# Substitutions in a minibinder against DNA polymerase III subunit chi

The target was the chi subunit of DNA polymerase III from Gammaproteobacteria, part of the bacterial replication machinery.

Target sequence: MTQIDFYVLDQGNKREAESFACRLLEKAVQTSEVIYVHTASLLQAQQLDALLWTYREDSFLPHALYDEEKEAAIPIRIGFAAPDTDYLENMATNGLLVNLTTETPAFYRAFPRMMEIVFSDPSMQQLARERYRQYREEGHSINTHKIKAKEA

The starting design was a 70-residue minibinder that met it with two helices.

Starting sequence: DLEEELKRVRREIYRILKKLMRRAKKGLDKDPKSKRLSKEMERARKEFYELFIKIRKERRRRRRDDDDDD

Folding the sequences together gives this model.
């Protein structure tokens, strides 16, 4: 059983969703020792990697691409494919999966927690509703958080 | 004072990457200065990870020894 949290953005594009993901990760590292961020492509993973360094000057979010610095104890890993079996086994106790894709990661049940970030685009929201129904039918605990973009 | 060192290295990484991004917008991403900045970035990134690991080890050791603050 995986605890699933949906974060549904009411406004914004893909870049704003990635900025939200950075802020969410900043809070998540306070309670999760290891975090795997699943992205749709190498390009997206690289963009998020750079964004985590530049979104806030005083952020303390040690991160790396999944295939880099494998021997270091880095808490945030960013990838675009299924992690290997040994990595997934280490996630069973305190691992957090963050899904930035529109599909259910096939390996998500290896994690006790998954966060879903849903872009404001209507087609993305429809795909997320399909994933929500799937998780609910499978008996997972689901929370939904509606995130408003605040204007200055 | 490991946290102050970490903050300083973190700010350095931020500044280096911002410079690299601005230079890439100008089409200068492959010139010698951008290559030097990339090497400086890699060194700063490694220092950040080393400092972070030290801080995490000290926080875990303190939690074990005290298990709380009372």
């Amino acid at each position: 059983m995986t605890q699933i949290d949906f974060y549904v953005l009411d406004q914004g594009n893909k870049r704003e969703a990635e900025s939200f993901a950075c802020r969410l990760l900043e809070k998540a590292v306070q309670t999760s020792e290891v975090i795997y961020v699943h992205t749709a492509s190498l390009l997206q993973a690289q963009q998020l990697d750079a964004l985590l360094w530049t979104y806030r000057e005083d952020s303390f979010l040690p991160h790396a691409l999944y295939d880099e610095e494998k021997e270091a104890a880095i808490p945030i890993r960013i990838g675009f494919a299924a992690p290997d079996t040994d990595y997934l086994e280490n996630m069973a106790t305190n691992g957090l999966l963050v899904n930035l894709t529109t599909e259910t990661p096939a390996f998500y049940r290896a994690f006790p927690r998954m966060m879903e970030i849903v872009f404001s685009d209507p087609s993305m929201q429809q795909l997320a509703r399909e994933r929500y129904r799937q998780y609910r039918e499978e008996g997972h605990s689901i929370n939904t958080h509606k995130i408003k973009a605040k204007e200055a | 004072d490991l946290e102050e060192e970490l903050k300083r290295v973190r700010r350095e990484i931020y500044r280096i990457l911002k410079k690299l991004m601005r230079r890439a917008k100008k089409g200068l991403d492959k010139d010698p200065k951008s290559k030097r900045l990339s090497k400086e970035m890699e060194r700063a990134r490694k220092e950040f990870y080393e400092l972070f690991i030290k801080i995490r080890k000290e926080r875990r050791r303190r939690r074990r020894d005290d298990d709380d603050d009372d």

The site on the target spanned helical residues D49, A50, W53 and T54, a strand at P62 to A64, and loops carrying F60, I74, P75 and several acidic side chains. All structures and binding effects here were computed, and would need confirming by experiment. Each variant was made from the best design so far, called the parent, and substitutions always name binder positions.

## 1. L6->F

L6, in the first helix, lay against target F60. With L6->F, the predicted complex was far less stable. No reliable binding arrangement emerged, so crowding by the rigid ring was only a possible explanation.

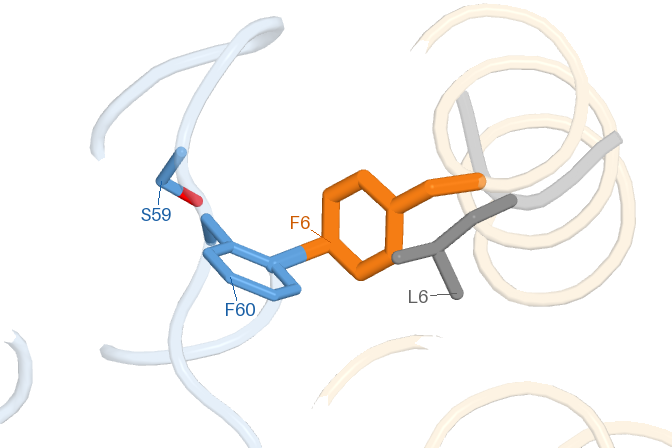
L6->F beside target S59 and F60, with the old side chain gray, the new one orange and target residues blue. Only one of the repeated predictions is pictured each time, with dashes for its possible hydrogen bonds; a bond that most other predictions lack is treated as absent in the text.

## 2. Y49->W

Y49, in the second helix, hydrogen-bonded to the backbone of target H63 and touched H63, E69 and I74. Against Y49->W, the parent held a large predicted advantage. The variant could not be placed with confidence, and the bulkier indole may have fitted poorly.

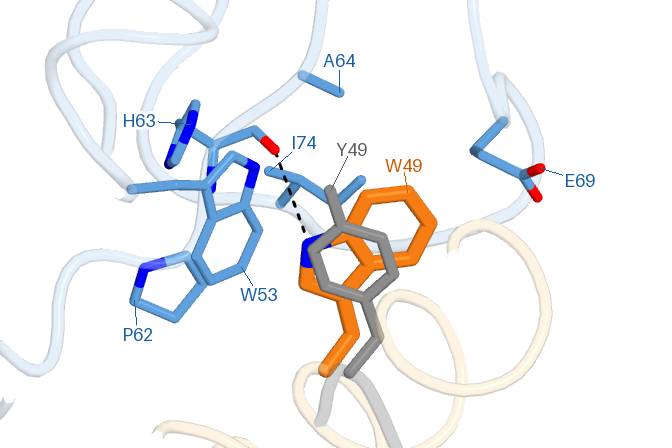
Y49->W among target W53, P62, H63, A64, E69 and I74.

## 3. L6->F + R11->A

L6 touched target F60, and R11 touched target E57. Under this pair, predicted binding was far worse. The docking was again uncertain. L6->F had done as much alone, so little could be learned about alanine.

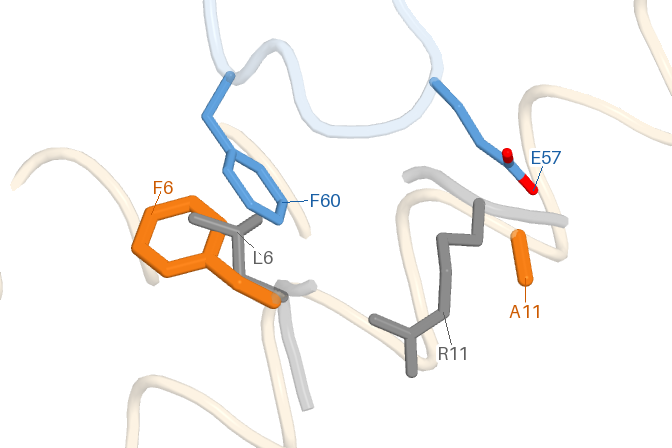
L6->F + R11->A near target E57 and F60.

## 4. K18->I

K18, in the first helix, rested against target T54. K18->I appeared to leave predicted affinity much lower. A flexible, charged side chain had become branched and nonpolar, but without a dependable model the cause stayed open.

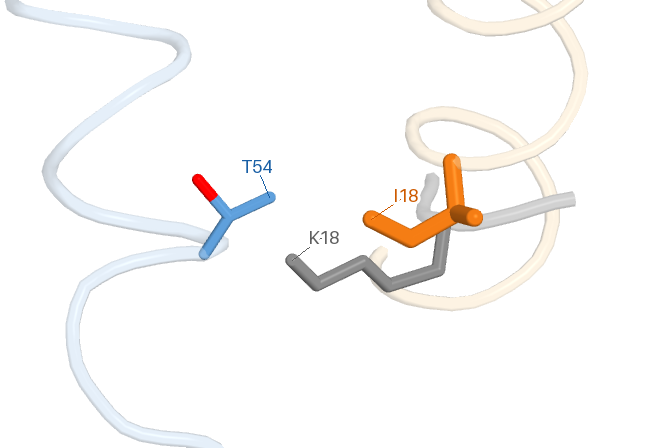
K18->I next to target T54.

## 5. R10->G + L17->V

R10 hydrogen-bonded to the backbone of target L52, W53, R56 and S59 and leaned on W53, S59 and F60. L17 touched target W53 and T54. With both substitutions, the predicted complex was more stable, and this variant became the parent.

G10 made no lasting contact, while V17 added target A50. Binder R11 gained a salt bridge to target D58, and binder I53 reached target E71 and A73. Smaller side chains may have let the helices settle differently, though neither substitution could be credited separately.

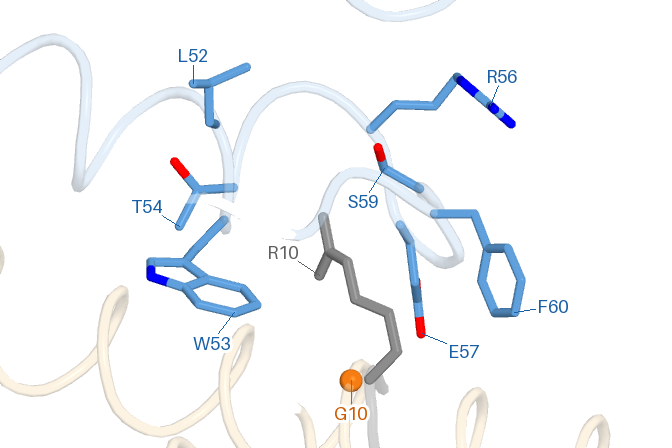
R10->G, one of the pair, beside target L52, W53, R56, S59 and F60.

## 6. Y49->W

In the new parent, Y49 bonded to the target H63 backbone and touched I74. The predicted comparison with Y49->W favored the parent. W49 kept both contacts and added target A64 and E69, but binder I53 and R56 lost their packing against target A73. The larger ring may have displaced that end of the helix.

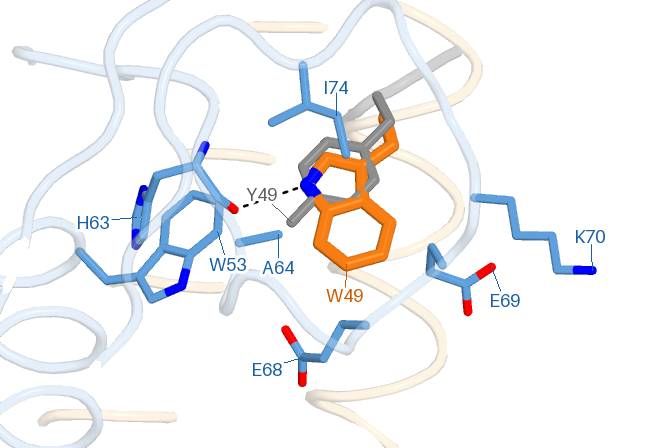
Y49->W among target H63, A64, E69 and I74.

## 7. I13->Y + K18->Y

I13 lay against target W53, and K18 had touched target T54 in the starting design. Under the two tyrosines, predicted binding was far worse. No trustworthy complex resulted. Either ring could have been too bulky beside the target helix.

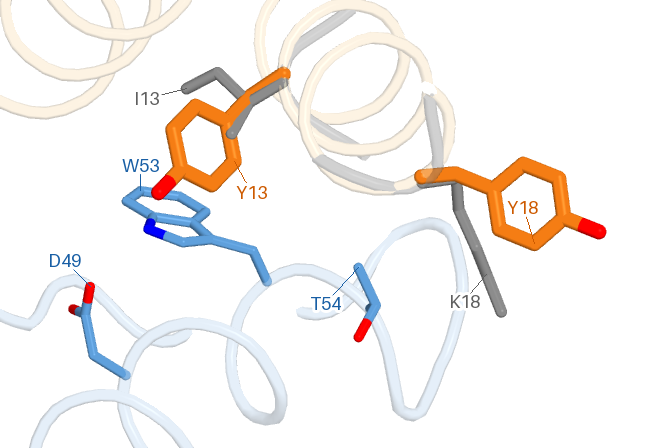
I13->Y + K18->Y laid onto the parent's pose, near target D49, W53 and T54.

## 8. F48->M

F48, in the second helix, contacted target W53 and P62. F48->M seemed to lower predicted affinity sharply. The binder's position became uncertain, suggesting that flexible methionine could not replace a flat ring against tryptophan and proline.

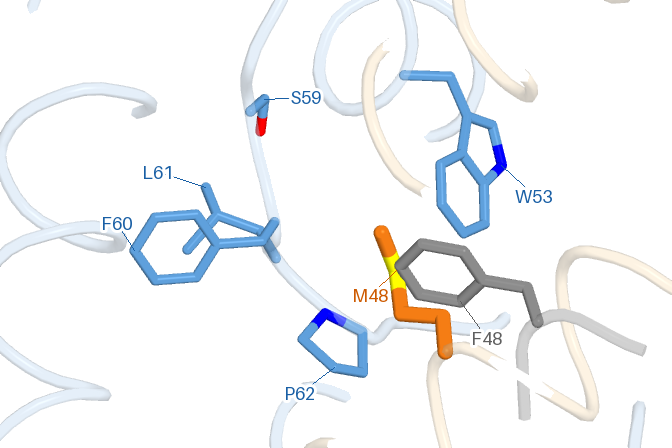
F48->M near target W53, F60 and P62.

## 9. E3->T + V17->Q

E3 had no regular target contact, while V17 touched target A50, W53 and T54. With this pair, the predicted complex was about as stable as before, and the parent was kept. T3 stayed clear and Q17 reached the same residues as valine, so position 17 apparently had room for a longer, polar side chain.

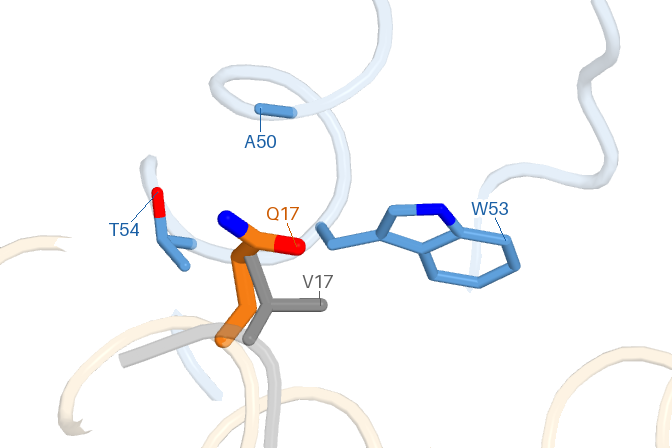
V17->Q against target A50, W53 and T54.

## 10. I55->N

I55, in the second helix, made no persistent contact with the target. Against I55->N, the parent had the predicted advantage. N55 made none either, but binder R56 lost its packing against target A73. Asparagine suits helices poorly, so the effect may have been indirect.

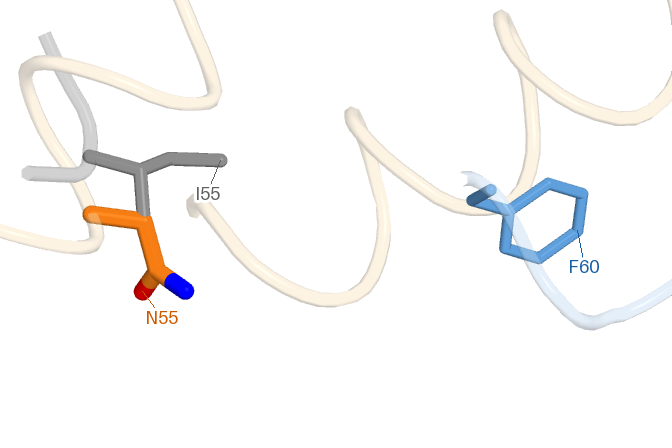
I55->N with target F60.

## 11. L6->M + I13->L

L6 had started against target F60, and I13 touched target W53. Under these substitutions, predicted binding was essentially unaffected, and the parent stayed. L13 still met W53, while M6 had no stable contact. Binder R11 reached target F60 and binder M41 left W53. These conservative exchanges seemed to offset each other or matter little.

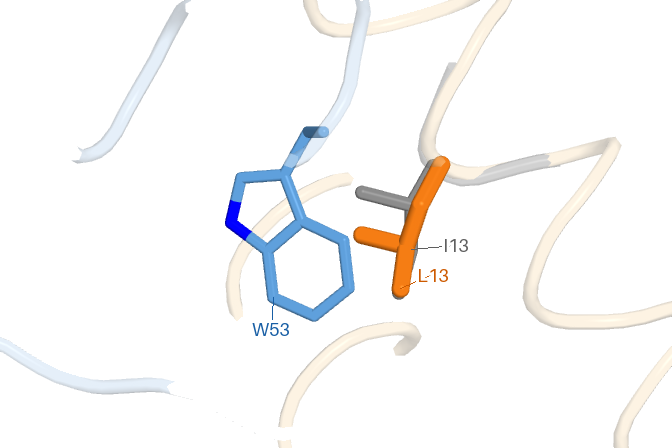
I13->L beside target W53.

## 12. F48->M + R56->N

F48 touched target W53 and P62, while binder R56 lay against target A73 and hydrogen-bonded to its backbone. The pair appeared to leave predicted affinity far lower. M48 lost P62, and N56 still touched A73 but without the bond. F48->M alone had already been very costly, so the share due to asparagine was unknown.

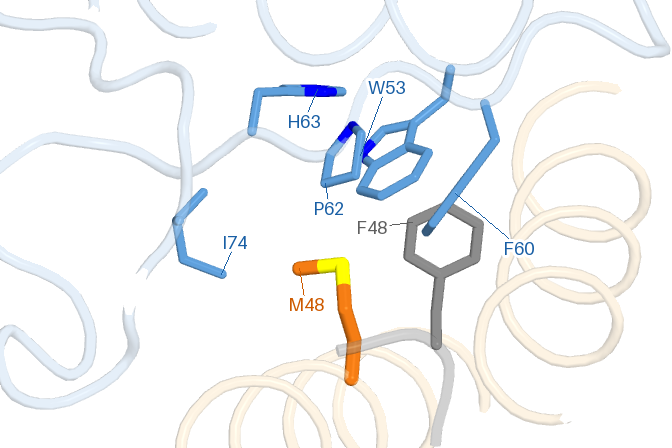
F48->M among target W53, F60, P62, H63 and I74.

## 13. Y14->R

Y14, in the first helix, touched target T54 and E57. With Y14->R, the predicted complex was more stable, and this variant became the parent. R14 kept T54 and traded E57 for F60, which binder R11 also reached. Arginine's long chain probably fitted this surface better. Its charge may have suited the acidic loop too, although it formed no salt bridge.

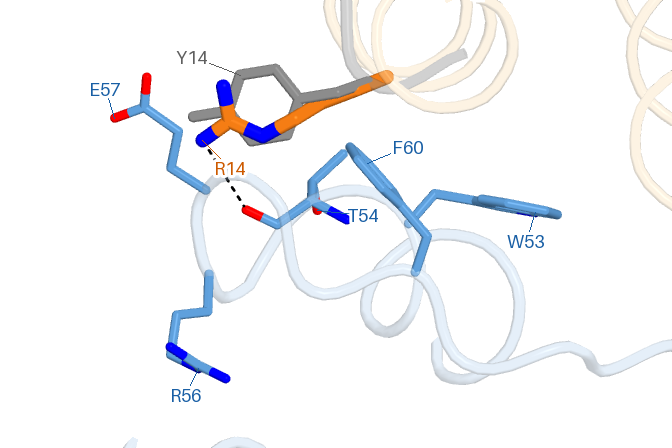
Y14->R near target W53, T54, E57 and F60.

## 14. K7->R + F52->W

K7 only grazed target F60, while F52 contacted target P62, A73 and P75. The predicted comparison was a tie, so the parent remained. R7 settled against F60, and W52 kept the old contacts and added a hydrogen bond to the A73 backbone. The site evidently accommodated a larger ring, but the extra contacts brought no clear gain.

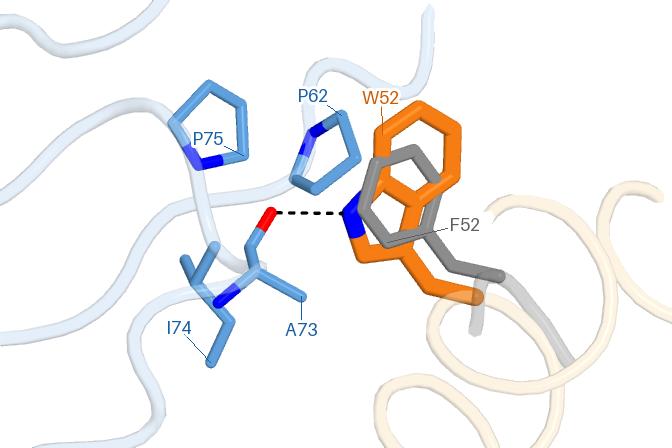
F52->W against target P62, A73, I74 and P75.

## 15. I13->T + V17->T

I13 touched target W53, and V17 touched target A50, W53 and T54. Under the two threonines, predicted binding was worse. Both kept those partners, but binder I53 and R56 lost packing against target E71 and A73, respectively. Since glutamine had been tolerated at 17, reduced nonpolar surface at 13 was a plausible, unisolated cause.

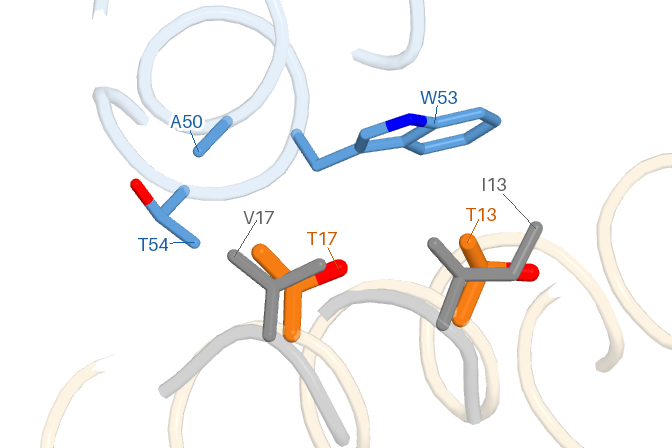
I13->T + V17->T facing target A50, W53 and T54.

## 16. R11->D + F52->V

R11 formed a salt bridge with target D58 and touched F60, while F52 met target P62, A73 and P75. The pair seemed to leave predicted affinity lower. D11 kept F60 but lost the bridge, bringing negative charge toward an acidic loop. V52 touched P62 and I74, giving up A73 and P75. Either loss could have mattered.

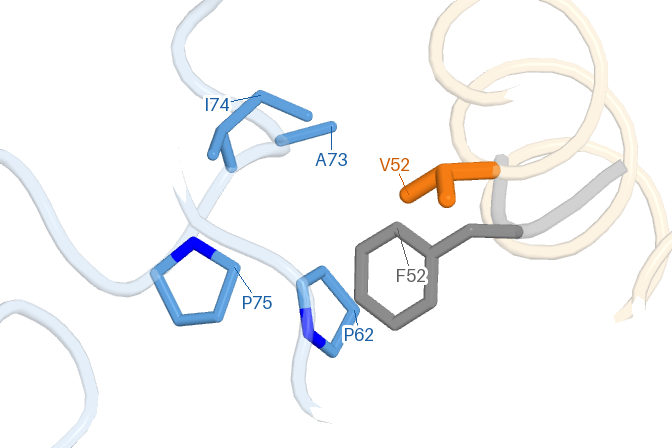
F52->V near target P62, A73, I74 and P75.

## 17. R14->Y + R45->K

R14 touched target T54 and F60, while R45 lay against target W53 and formed a salt bridge with target D49. With both substitutions, the predicted complex was less stable. Y14 went back to T54 and E57, and K45 kept W53 but paired with target E68. Undoing the gain at 14 could have been enough, leaving lysine's effect unresolved.

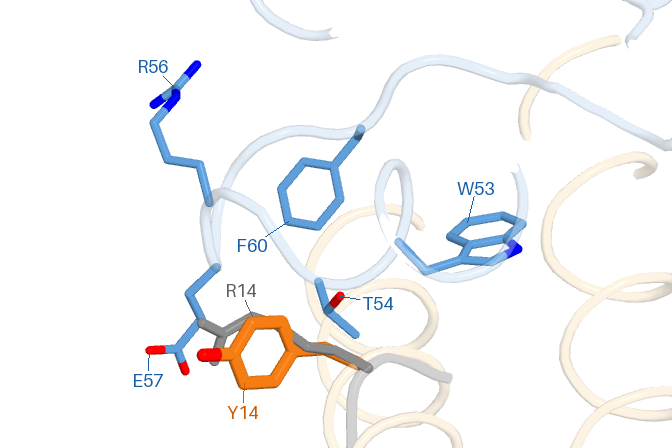
R14->Y near target W53, T54, E57 and F60.

## 18. M41->H

M41, in the second helix, had no consistent target contact in this parent. M41->H and the parent were about level in predicted binding, and the parent was kept. H41 merely brushed target W53, as might be expected of a peripheral position.

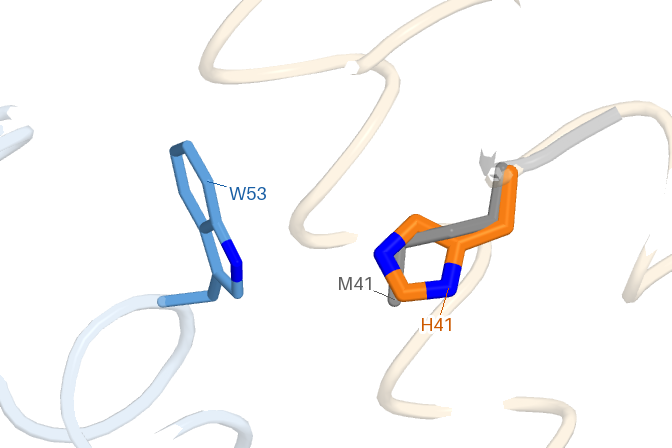
M41->H beside target W53.

## 19. Y49->W

Y49 bonded to the target H63 backbone and touched H63, E69 and I74. Under Y49->W, predicted binding was worse. W49 kept the bond and shifted its packing from H63 to A64. Binder I53 and R56 lost packing against target E71 and A73, respectively, again suggesting that the indole disturbed neighboring contacts.

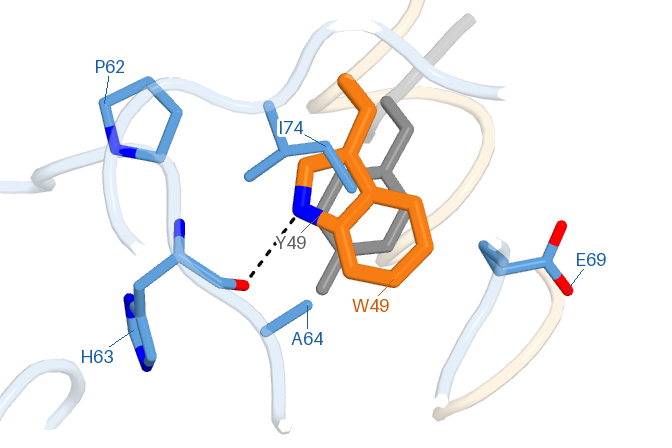
Y49->W among target P62, H63, A64, E69 and I74.

## What the predictions favor at this site

The best design was variant 13, carrying R10->G + L17->V + Y14->R. It had a confidently modelled interface and far better predicted binding than the start.

Final sequence: DLEEELKRVGREIRRIVKKLMRRAKKGLDKDPKSKRLSKEMERARKEFYELFIKIRKERRRRRRDDDDDD

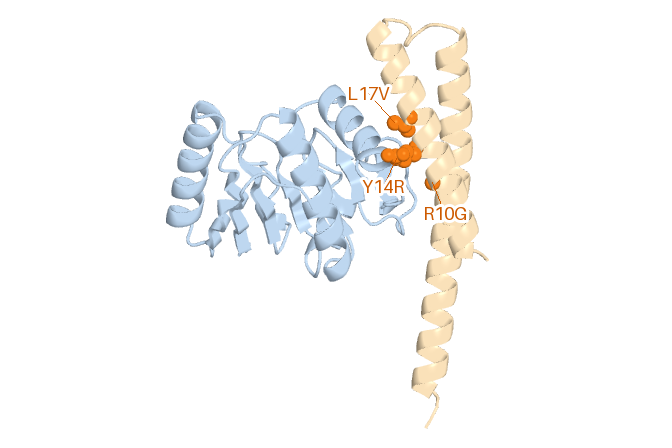
The final complex, with the target pale blue, the binder pale orange and side chains that differ from the start as orange spheres.

The predictions favored surrounding target W53 with binder I13, V17, R45 and F48. Position 13 suited an aliphatic side chain, while 17 also accepted glutamine. Small residues at 10 and 17 helped as a pair, despite the loss of R10's hydrogen bonds.

The second helix was best served by aromatic rings: phenylalanine at 48 against target W53, F60 and P62, tyrosine at 49 bonding to the H63 backbone, and phenylalanine or tryptophan at 52 beside P62 and P75. Binder I53 and R56 extended the interface to target E71 and A73.

Arginine was favored at 14, against target T54 and F60, and binder R11 and R45 paired with target D58 and D49. Binder E42 remained near the like-charged target E68, an untested possible liability.

The predictions argued against phenylalanine at 6, isoleucine at 18, methionine at 48, tryptophan at 49 and asparagine at 55, each costly alone. Tyrosines at 13 and 18, threonines at 13 and 17, and aspartate at 11 with valine at 52 were unfavorable as pairs.